The starting design is an antibody Fv, a heavy and a light variable domain, set against a DUF861 domain-containing protein from Acidithiobacillus.

Target sequence: MTMEYISGAQRATLQSMGLPNDNGFMKDFLGSNDKSTPLTCGFFRMEKGDPLTYKYGFDEMKLVVEGEVIVTDESGQSRKGIPGDIFYFSSGSEITFSSASCATIFYCALREMISSV

Starting design: VH: DVQLQESGPSLVKPSQTLSLTCSVTGDSVTSDLWSWIRKFPGNRLEYMGYVTKYGIEYYNPSLKSRISITRDTSKNQYYLDLNSVTTEDTATYYCANTKKDYWGQGTLVTVSA VL: DIVLTQSPATLSVTPGNSVSLSCRASQSISSYLHWYQQKSHESPRLLIKAASTLLSGIPSRFSGSGSGTDFTLSINSVETEDFGMYFCQQYSSQLPTFGGGTKLEIK

Folding the sequences together gives this model.
Amino acid sequence: MTMEYISGAQRATLQSMGLPNDNGFMKDFLGSNDKSTPLTCGFFRMEKGDPLTYKYGFDEMKLVVEGEVIVTDESGQSRKGIPGDIFYFSSGSEITFSSASCATIFYCALREMISSV
Amino acid sequence: DVQLQESGPSLVKPSQTLSLTCSVTGDSVTSDLWSWIRKFPGNRLEYMGYVTKYGIEYYNPSLKSRISITRDTSKNQYYLDLNSVTTEDTATYYCANTKKDYWGQGTLVTVSA
Amino acid sequence: DIVLTQSPATLSVTPGNSVSLSCRASQSISSYLHWYQQKSHESPRLLIKAASTLLSGIPSRFSGSGSGTDFTLSINSVETEDFGMYFCQQYSSQLPTFGGGTKLEIK
């Protein structure tokens, strides 16, 4: 079995998430392709703008690789993430993301890849 | 040519769940933005919520977890479930993609005992 | 939620005259505003996107202006087919919202 490799994934063009204001972008890059133990990674880009609230149906880790993000959970706890910071979100969590400027974030999620179309 | 068509009951009793289906032809429910919008008597429009191509679900806070929007990609349909309805939920319900200006014809749902 | 306040609630006009419809947002939405027309028993129809961009197939007598919090839909020389409801909608926030509407009716 050989490793899979994508050069320059952090700098790749991401796809719009289809939000009304188009301030969020993402792309899945690699996954286990295993329906029983799915693992998927990719990059998320958030532009300056209105916050994005997302409800997780899976576990996910996020690593900030560029910029800054404000992450707020249902309890009202907020954290500012900067490059090198890691967040973990369990399935069922409702999380709000915002940025005063922009952010690029690596994620690793317990879900199947969403194929690009 | 993209067509959206709502289907489901026209009469629902209070406290029950209102369930509607939007059948989409000519585009995929895994694209872009797929919404439910309702028009109350008196011509007030309410954006109820949506699901996006990456499965992002977002709901109007006024509906307070009574609402669920899901999709079935194999049938190219998406759905509205609205729990615990009251007479104030009587409205014409539209499925829509407001980024591309696609609208169904609308379906009147009356909530009454 | 971002509240959109439309005024007037009803506007009576004789065909041939010009009108302006107002939409005011509770906070800045930049230019993230759409204008819709809805005639009786029809679905809404997008007229203007992004505050000022007229959609293909919409008569040039329609125009939109404004940014931030104050927006205007103008109809030069109203025609009988223009009567009906007009709604503004913001899409700046994750939840889009509609204004309360303006009814354009014959005087």

Numbering runs sequentially along each chain, not by an antibody scheme. The structures and binding effects described here may be plausible, but all are computed and none is measured.

The antibody sits over the target loop running from Gln15 to Asp22. Heavy Leu33 and Tyr50 and light Tyr91 and Pro96 gather around the target's Pro20. In CDR-H2, heavy Thr52 hydrogen-bonds to the Met17 backbone, heavy Tyr54 bonds to Gln15 and lies against Met17, Met26 and Ile114, and heavy Ile56 meets Met17, Leu19 and the target's own Tyr54. Heavy Lys99 forms a salt bridge with Asp22, while CDR-L3 reaches Asn21 and the stretch from Asp50 to Thr53. Each candidate is built on the current lead, the best design so far, and compared with it.

What happens when heavy Y54E, Y58F and K99W are made together?

Predicted binding is far weaker, and the starting design stays. No reliable pose emerges, so only the old contacts offer clues. Glutamate would bring charge to the greasy patch of target Met17, Met26 and Ile114, tryptophan cannot keep the salt bridge to Asp22, and phenylalanine removes a hydroxyl near Thr53. The blame cannot be divided among them.

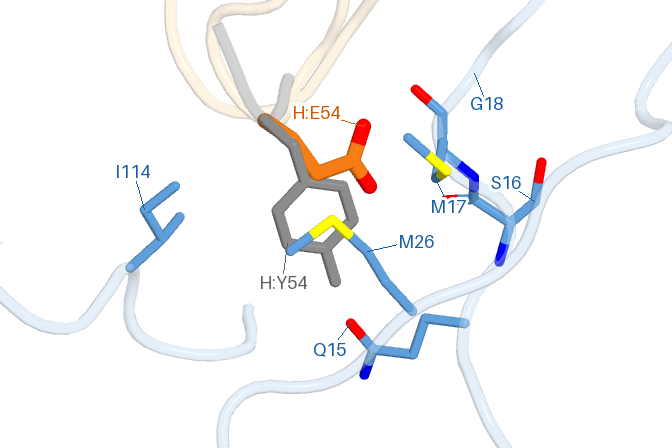
Heavy Y54E is overlaid on the earlier pose near target Gln15, Met17, Met26 and Ile114, with the old side chain gray, the new one orange and the target blue. Only one of the repeated predictions is pictured each time, with dashes for its possible hydrogen bonds; the text counts only contacts that most of the models share.

How do heavy K53N and Y54F fare?

They strengthen predicted binding, and both enter the current lead. Lysine only grazed the target loop, whereas the shorter asparagine hydrogen-bonds to the backbone of Ser16 and Gly18. Phenylalanine gives up the bond to Gln15 but rests against it and Ser16, keeping Met17, Met26 and Ile114. An amide suits exposed backbone and a plain ring suits the nonpolar patch, though this candidate cannot separate their effects.

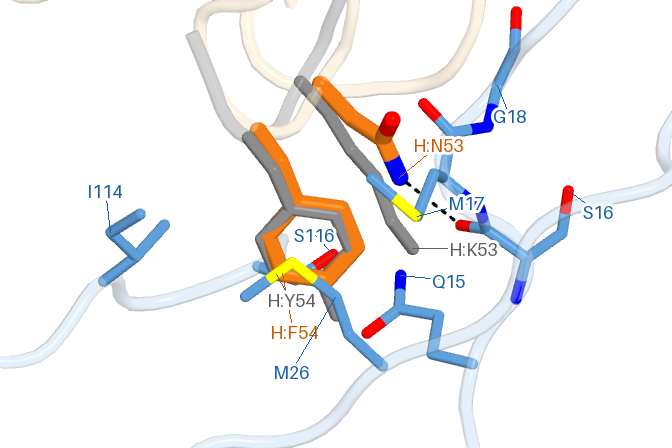
Heavy K53N and Y54F appear with target Ser16, Met17, Gly18, Met26 and Ile114.

What does light Y32W do in CDR-L1?

It makes predicted binding weaker and is dropped. The larger ring presses on target Asn21, which tyrosine hardly reached, and heavy Leu33 picks up Leu19. These added contacts do not explain the loss.

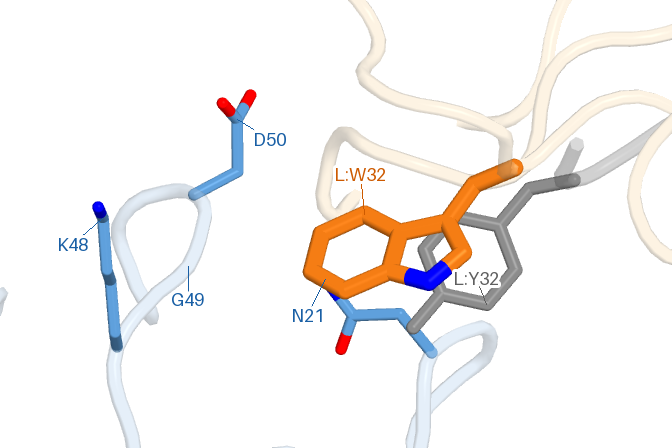
Light Y32W is drawn near target Asn21, Lys48 and Asp50.

What comes of heavy L33V with T52S?

Binding is predicted to be weaker, so neither is kept. Serine preserves threonine's bond to the target's Met17 backbone, but valine falls short of Pro20 and only brushes Gly18. Heavy Asn53 also trades its Gly18 bond for one to Met17. Lost cover over the proline is a plausible cause, though not an isolated one.

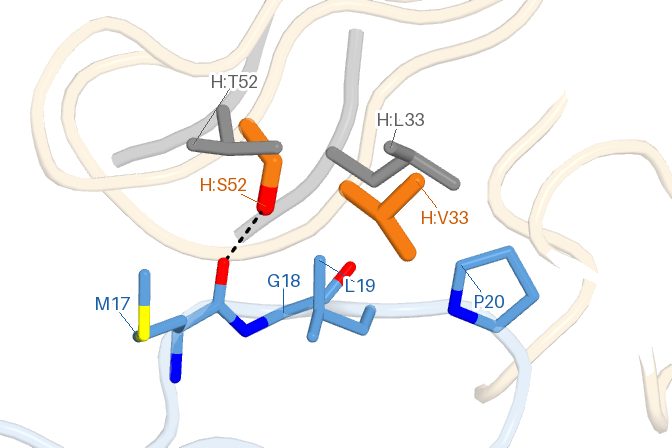
Heavy L33V and T52S face the target loop from Met17 to Pro20.

How does light Q94N compare?

Predicted binding is about the same, and glutamine stays. The shorter amide leaves target Leu52 and Thr53 and bonds with Asp50 and Pro51 instead. Heavy Tyr58 takes up contact with Leu52 and the backbone of Pro51 and Thr53, while heavy Asn53 loses its Gly18 bond. The exchanges seem to balance.

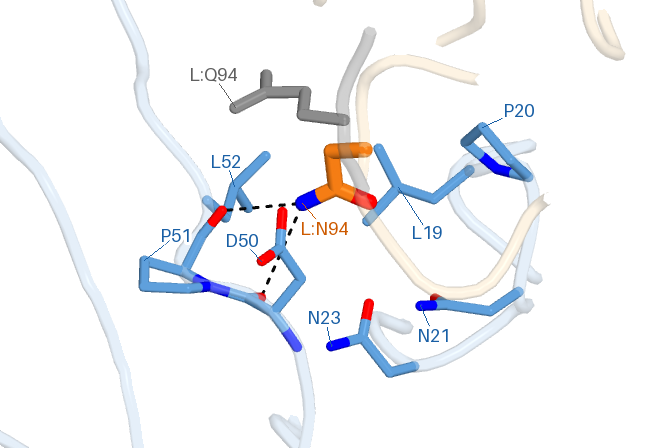
Light Q94N is shown with target Asp50, Pro51 and Leu52.

What is the effect of heavy F54Q?

The candidate has weaker predicted binding and is set aside. Glutamine still touches target Met17 and Met26, but loses Gln15, Ser16 and Ile114. Its amide finds no hydrogen bond, so it probably gives up nonpolar contact with nothing in return.

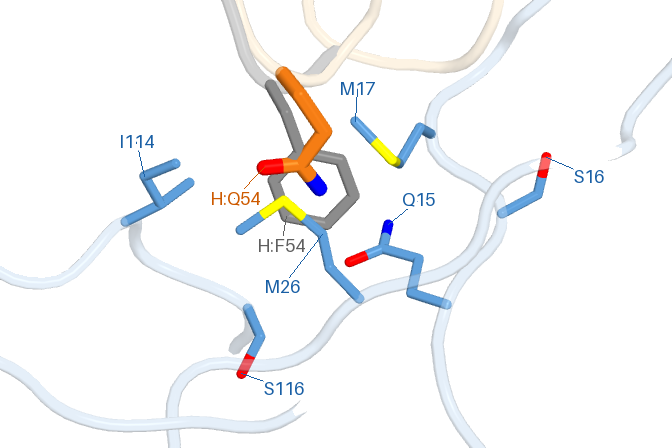
Heavy F54Q lies near target Gln15, Met17, Met26 and Ile114.

What follows from heavy L33E, T52V and I56F?

Predicted binding becomes much weaker, and the current lead stands. Glutamate only skims target Pro20, a poor partner for a charge, and valine lacks the hydroxyl that bonded to Met17. Phenylalanine adds contact with Met26, but heavy Lys99 loses its salt bridge to Asp22 as it bonds to Gly18. Several of these changes could contribute.

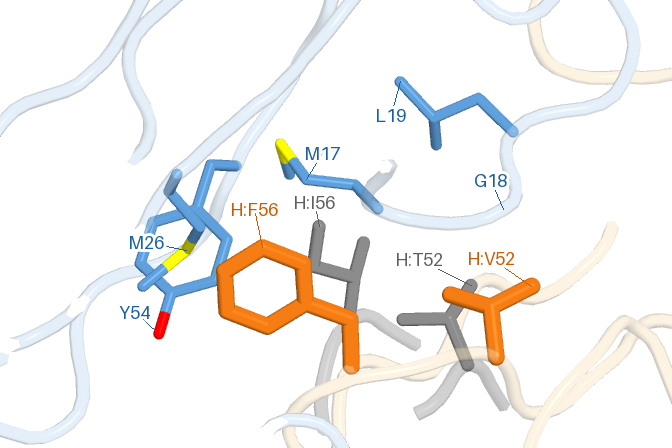
Heavy T52V and I56F are shown with target Met17, Gly18, Met26 and Tyr54.

How does heavy T52W work out alongside light S92Q?

The pair is far weaker in predicted binding and is discarded. The complex has no dependable pose. Threonine sat close against target Met17 and Gly18, where tryptophan may not fit. Light Ser92 bonded to Asn21 through its backbone, which glutamine could in principle still do, so crowding at heavy 52 is the likelier suspect.

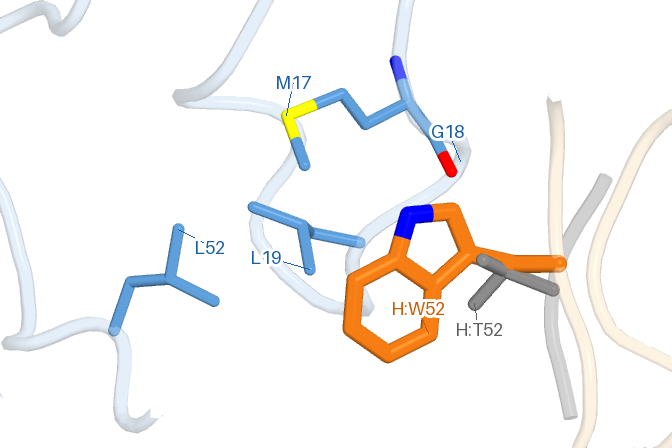
Heavy T52W is drawn beside target Met17, Gly18, Leu19 and Leu52.

What about heavy F54K with light S92N?

Far weaker binding is predicted, and neither mutation carries forward. Again the pose is too uncertain to read. Lysine would put a charge where phenylalanine covered target Met17, Met26 and Ile114, which is probably costly, but a share for the light mutation near Asn21 cannot be excluded.

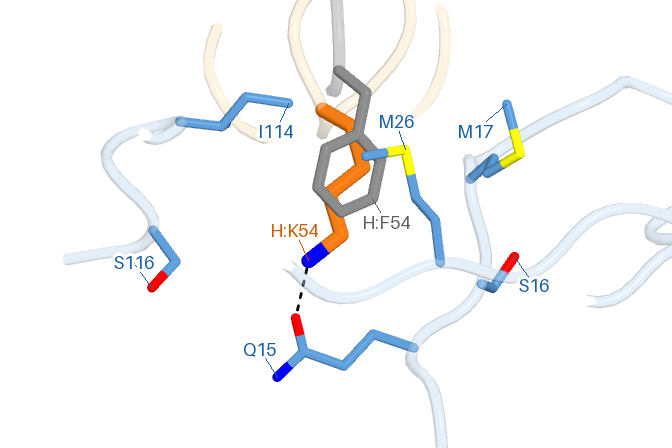
Heavy F54K appears with target Met17, Met26 and Ile114.

What does heavy F54T do?

It leaves predicted binding essentially unchanged, and phenylalanine is retained. Threonine loses target Gln15, Ser16 and Ile114, as glutamine did, and likewise keeps both methionines. Its hydroxyl, however, bonds to the Met17 backbone. That bond may repay the lost surface, suggesting that a ring is not essential here.

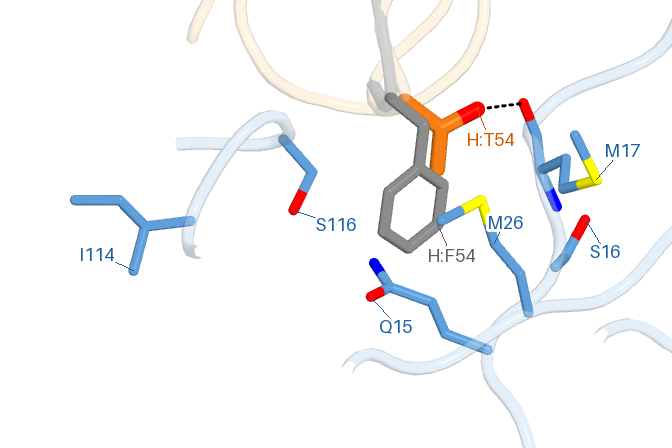
Heavy F54T is shown near target Ser16, Met17 and Met26.

How do heavy N53Y and F54Y fare with light Y91N?

Together they make predicted binding much weaker, and all are dropped. Heavy Tyr53 abandons the backbone of target Ser16 and Gly18 for Gln15 and Ser116. Heavy Tyr54 leaves Met17 and reaches Lys27 and Asp28. Light Asn91 still touches Pro20 and bonds to its backbone, but offers it no ring. CDR-H2 appears to have slid off its loop, though no single mutation can be blamed.

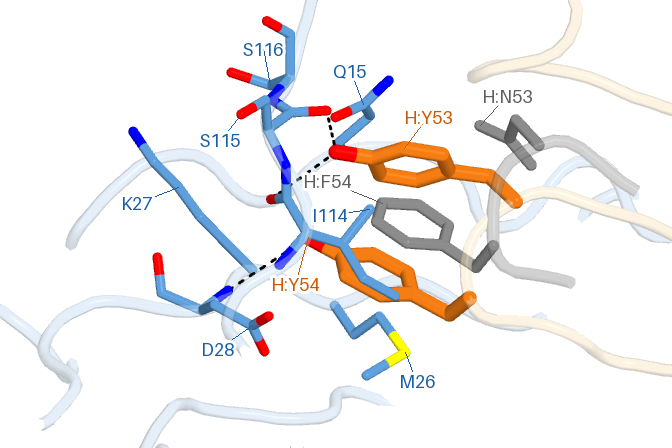
Heavy N53Y and F54Y appear with target Gln15, Met26, Lys27, Asp28 and Ser116.

What happens with light S92Y?

Predicted binding is stronger, and this candidate becomes the current lead. The backbone bond to target Asn21 survives, and the ring now lies against Gly49 and Asp50. Light Gln94 also bonds to Asp50 through its backbone. Glycine leaves the main chain exposed, so a flat ring can plausibly add contact there without disturbing the existing bond.

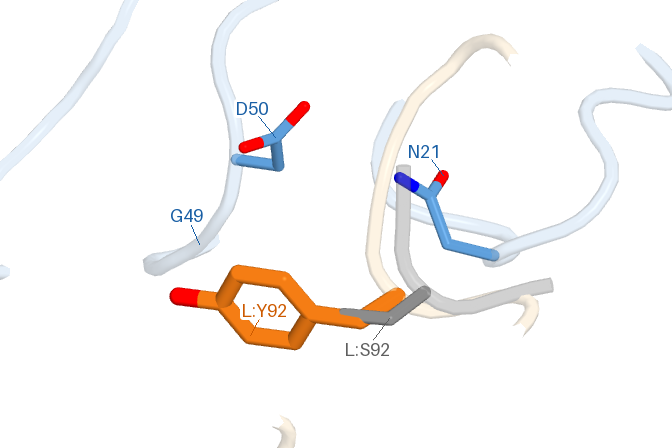
Light S92Y is drawn with target Asn21, Gly49 and Asp50.

What is the result of heavy I56Y?

The prediction is weaker binding, so isoleucine stays. Tyrosine keeps the target's Leu19 and Tyr54, gains Leu52 and bonds to the Thr53 backbone, but lets go of Met17. Losing that methionine may outweigh the gains.

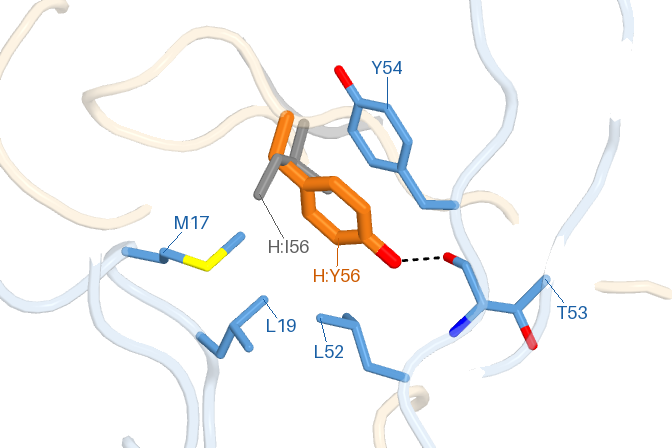
Heavy I56Y is shown among target Met17, Leu19, Leu52, Thr53 and Tyr54.

What do heavy L33Y, T52A and I56Y do as a set?

They give stronger predicted binding, and all three join the current lead. Heavy Tyr33 covers target Leu19 as well as Pro20. Heavy Tyr56 makes the contacts it made alone, but now holds Met17 too. Alanine gives up threonine's bond to Met17, while heavy Asn53 shifts from Gly18 to pair backbones with Met17. Heavy Thr30 reaches Val117, and heavy Lys99 loses both Leu19 and Asp22.

Since I56Y alone weakened predicted binding, its neighbors evidently matter. Perhaps the small alanine lets both rings settle around the loop, although neither L33Y nor T52A is tested alone.

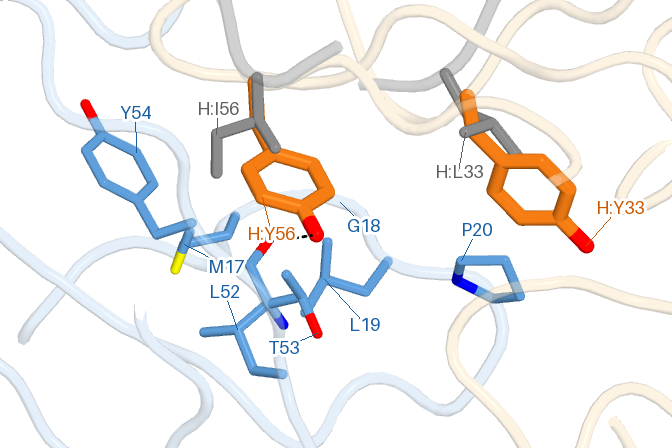
Heavy L33Y and I56Y appear with target Met17, Leu19, Pro20, Leu52 and Tyr54.

How do heavy T30D and Y56E combine with light Y92R?

Predicted binding turns out far weaker, and none is adopted. Aspartate loses target Val117, glutamate loses Leu19, Leu52 and the Thr53 bond, and heavy Asn53 and Phe54 part from Ser116. Arginine keeps the Asn21 bond and adds a salt bridge to Asp50, which apparently cannot offset placing acids against nonpolar surface.

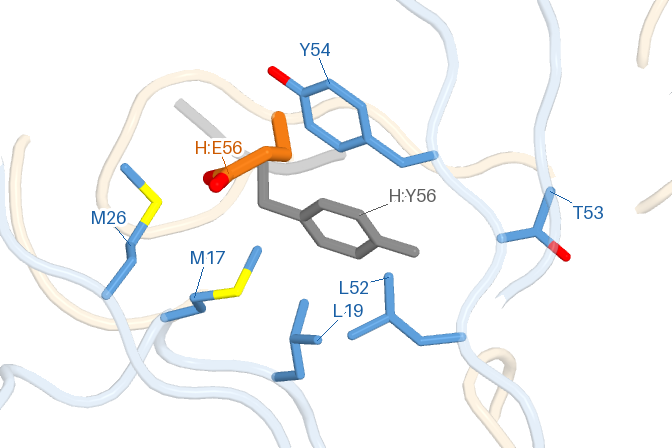
Heavy Y56E is drawn near target Met17, Leu19, Leu52 and Tyr54.

What does light S93G do?

It makes no real difference to predicted binding, so serine remains. Serine rested against target Asp50, while glycine only brushes Pro20, Asn21 and Asp50. This side chain seems to contribute little.

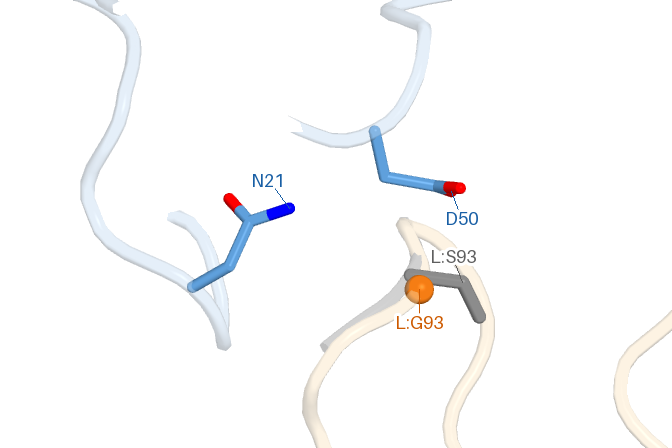
Light S93G is shown beside target Asn21 and Asp50.

What comes of heavy Y33S with Y56T?

Much weaker binding is predicted, and both tyrosines stay. Serine bonds to the target's Gly18 backbone and still touches Pro20, but loses Leu19. Threonine scarcely reaches Met17, Leu19 or Tyr54. Light Tyr91 also leaves Pro20, and light Gln94 loses a bond to Thr53. Heavy Lys99 regains its salt bridge to Asp22, yet the polar gains seem a poor exchange for the rings.

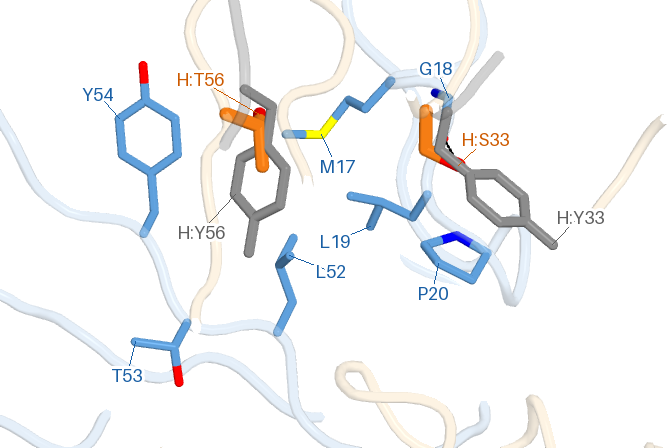
Heavy Y33S and Y56T appear with target Met17, Gly18, Leu19, Pro20 and Tyr54.

How does heavy F54Y fare on its own?

Predicted binding is weaker, and phenylalanine is kept. Tyrosine preserves the contacts with target Gln15, Met17, Met26 and Ile114 to Ser116, and adds a bond to the Met26 backbone. The contacts do not account for the loss, though stripping water from the hydroxyl may cost more than the bond returns.

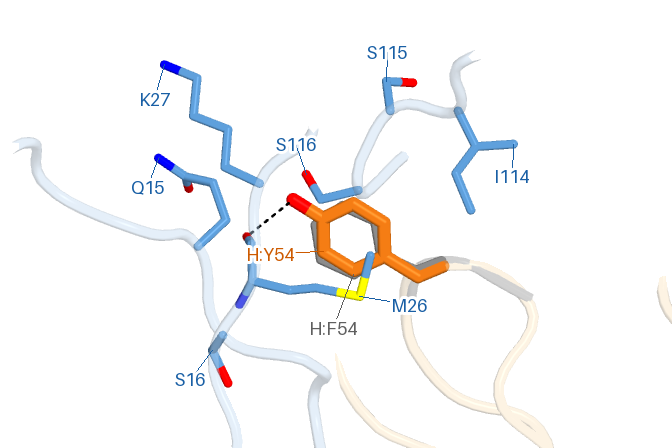
Heavy F54Y is shown with target Gln15, Met26, Ile114 and Ser116.

The best design overall carries heavy L33Y, T52A, K53N, Y54F and I56Y with light S92Y. Its predicted binding is far stronger than the starting design's, and its interface is modelled with confidence.

Final design: VH: DVQLQESGPSLVKPSQTLSLTCSVTGDSVTSDYWSWIRKFPGNRLEYMGYVANFGYEYYNPSLKSRISITRDTSKNQYYLDLNSVTTEDTATYYCANTKKDYWGQGTLVTVSA VL: DIVLTQSPATLSVTPGNSVSLSCRASQSISSYLHWYQQKSHESPRLLIKAASTLLSGIPSRFSGSGSGTDFTLSINSVETEDFGMYFCQQYYSQLPTFGGGTKLEIK

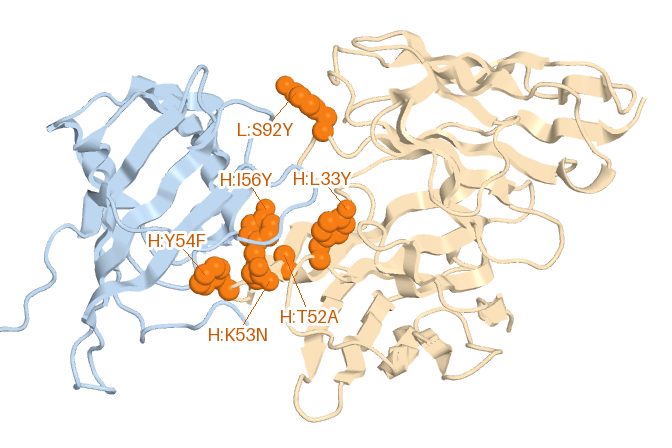
The whole final complex has the target in pale blue, the binder in pale orange and the side chains that differ from the start as orange spheres.

What, then, does this target want from a binder?

The predictions favor uncharged, largely aromatic cover over its loop from Met17 to Pro20. Heavy Tyr33 and Tyr50 and light Tyr91 and Pro96 surround Pro20. Heavy Tyr56 spans Met17, Leu19, Leu52 and the target's Tyr54, but is favored only in the company of heavy Tyr33 and the small Ala52. Heavy 54 suits phenylalanine against Met17, Met26 and Ile114; threonine matches it in an earlier lead, while glutamine and tyrosine fall short.

Polar groups are favored where they meet the target's backbone, as with heavy Asn53 at Ser16 and Met17 and light Gln94 at Pro51 and Thr53, where asparagine does about as well. Light 92 benefits from a tyrosine beside Asp50, and light 93 tolerates losing its side chain.

The predictions argue against tryptophan at light 32 and, on evidence from combined mutations only, against charge at heavy 30, 33, 54 or 56, great bulk at heavy 52, and shrinking heavy 33 or 56. An extra hydrogen bond or salt bridge is no guarantee of stronger predicted binding, especially if the nonpolar cover over the loop is lost.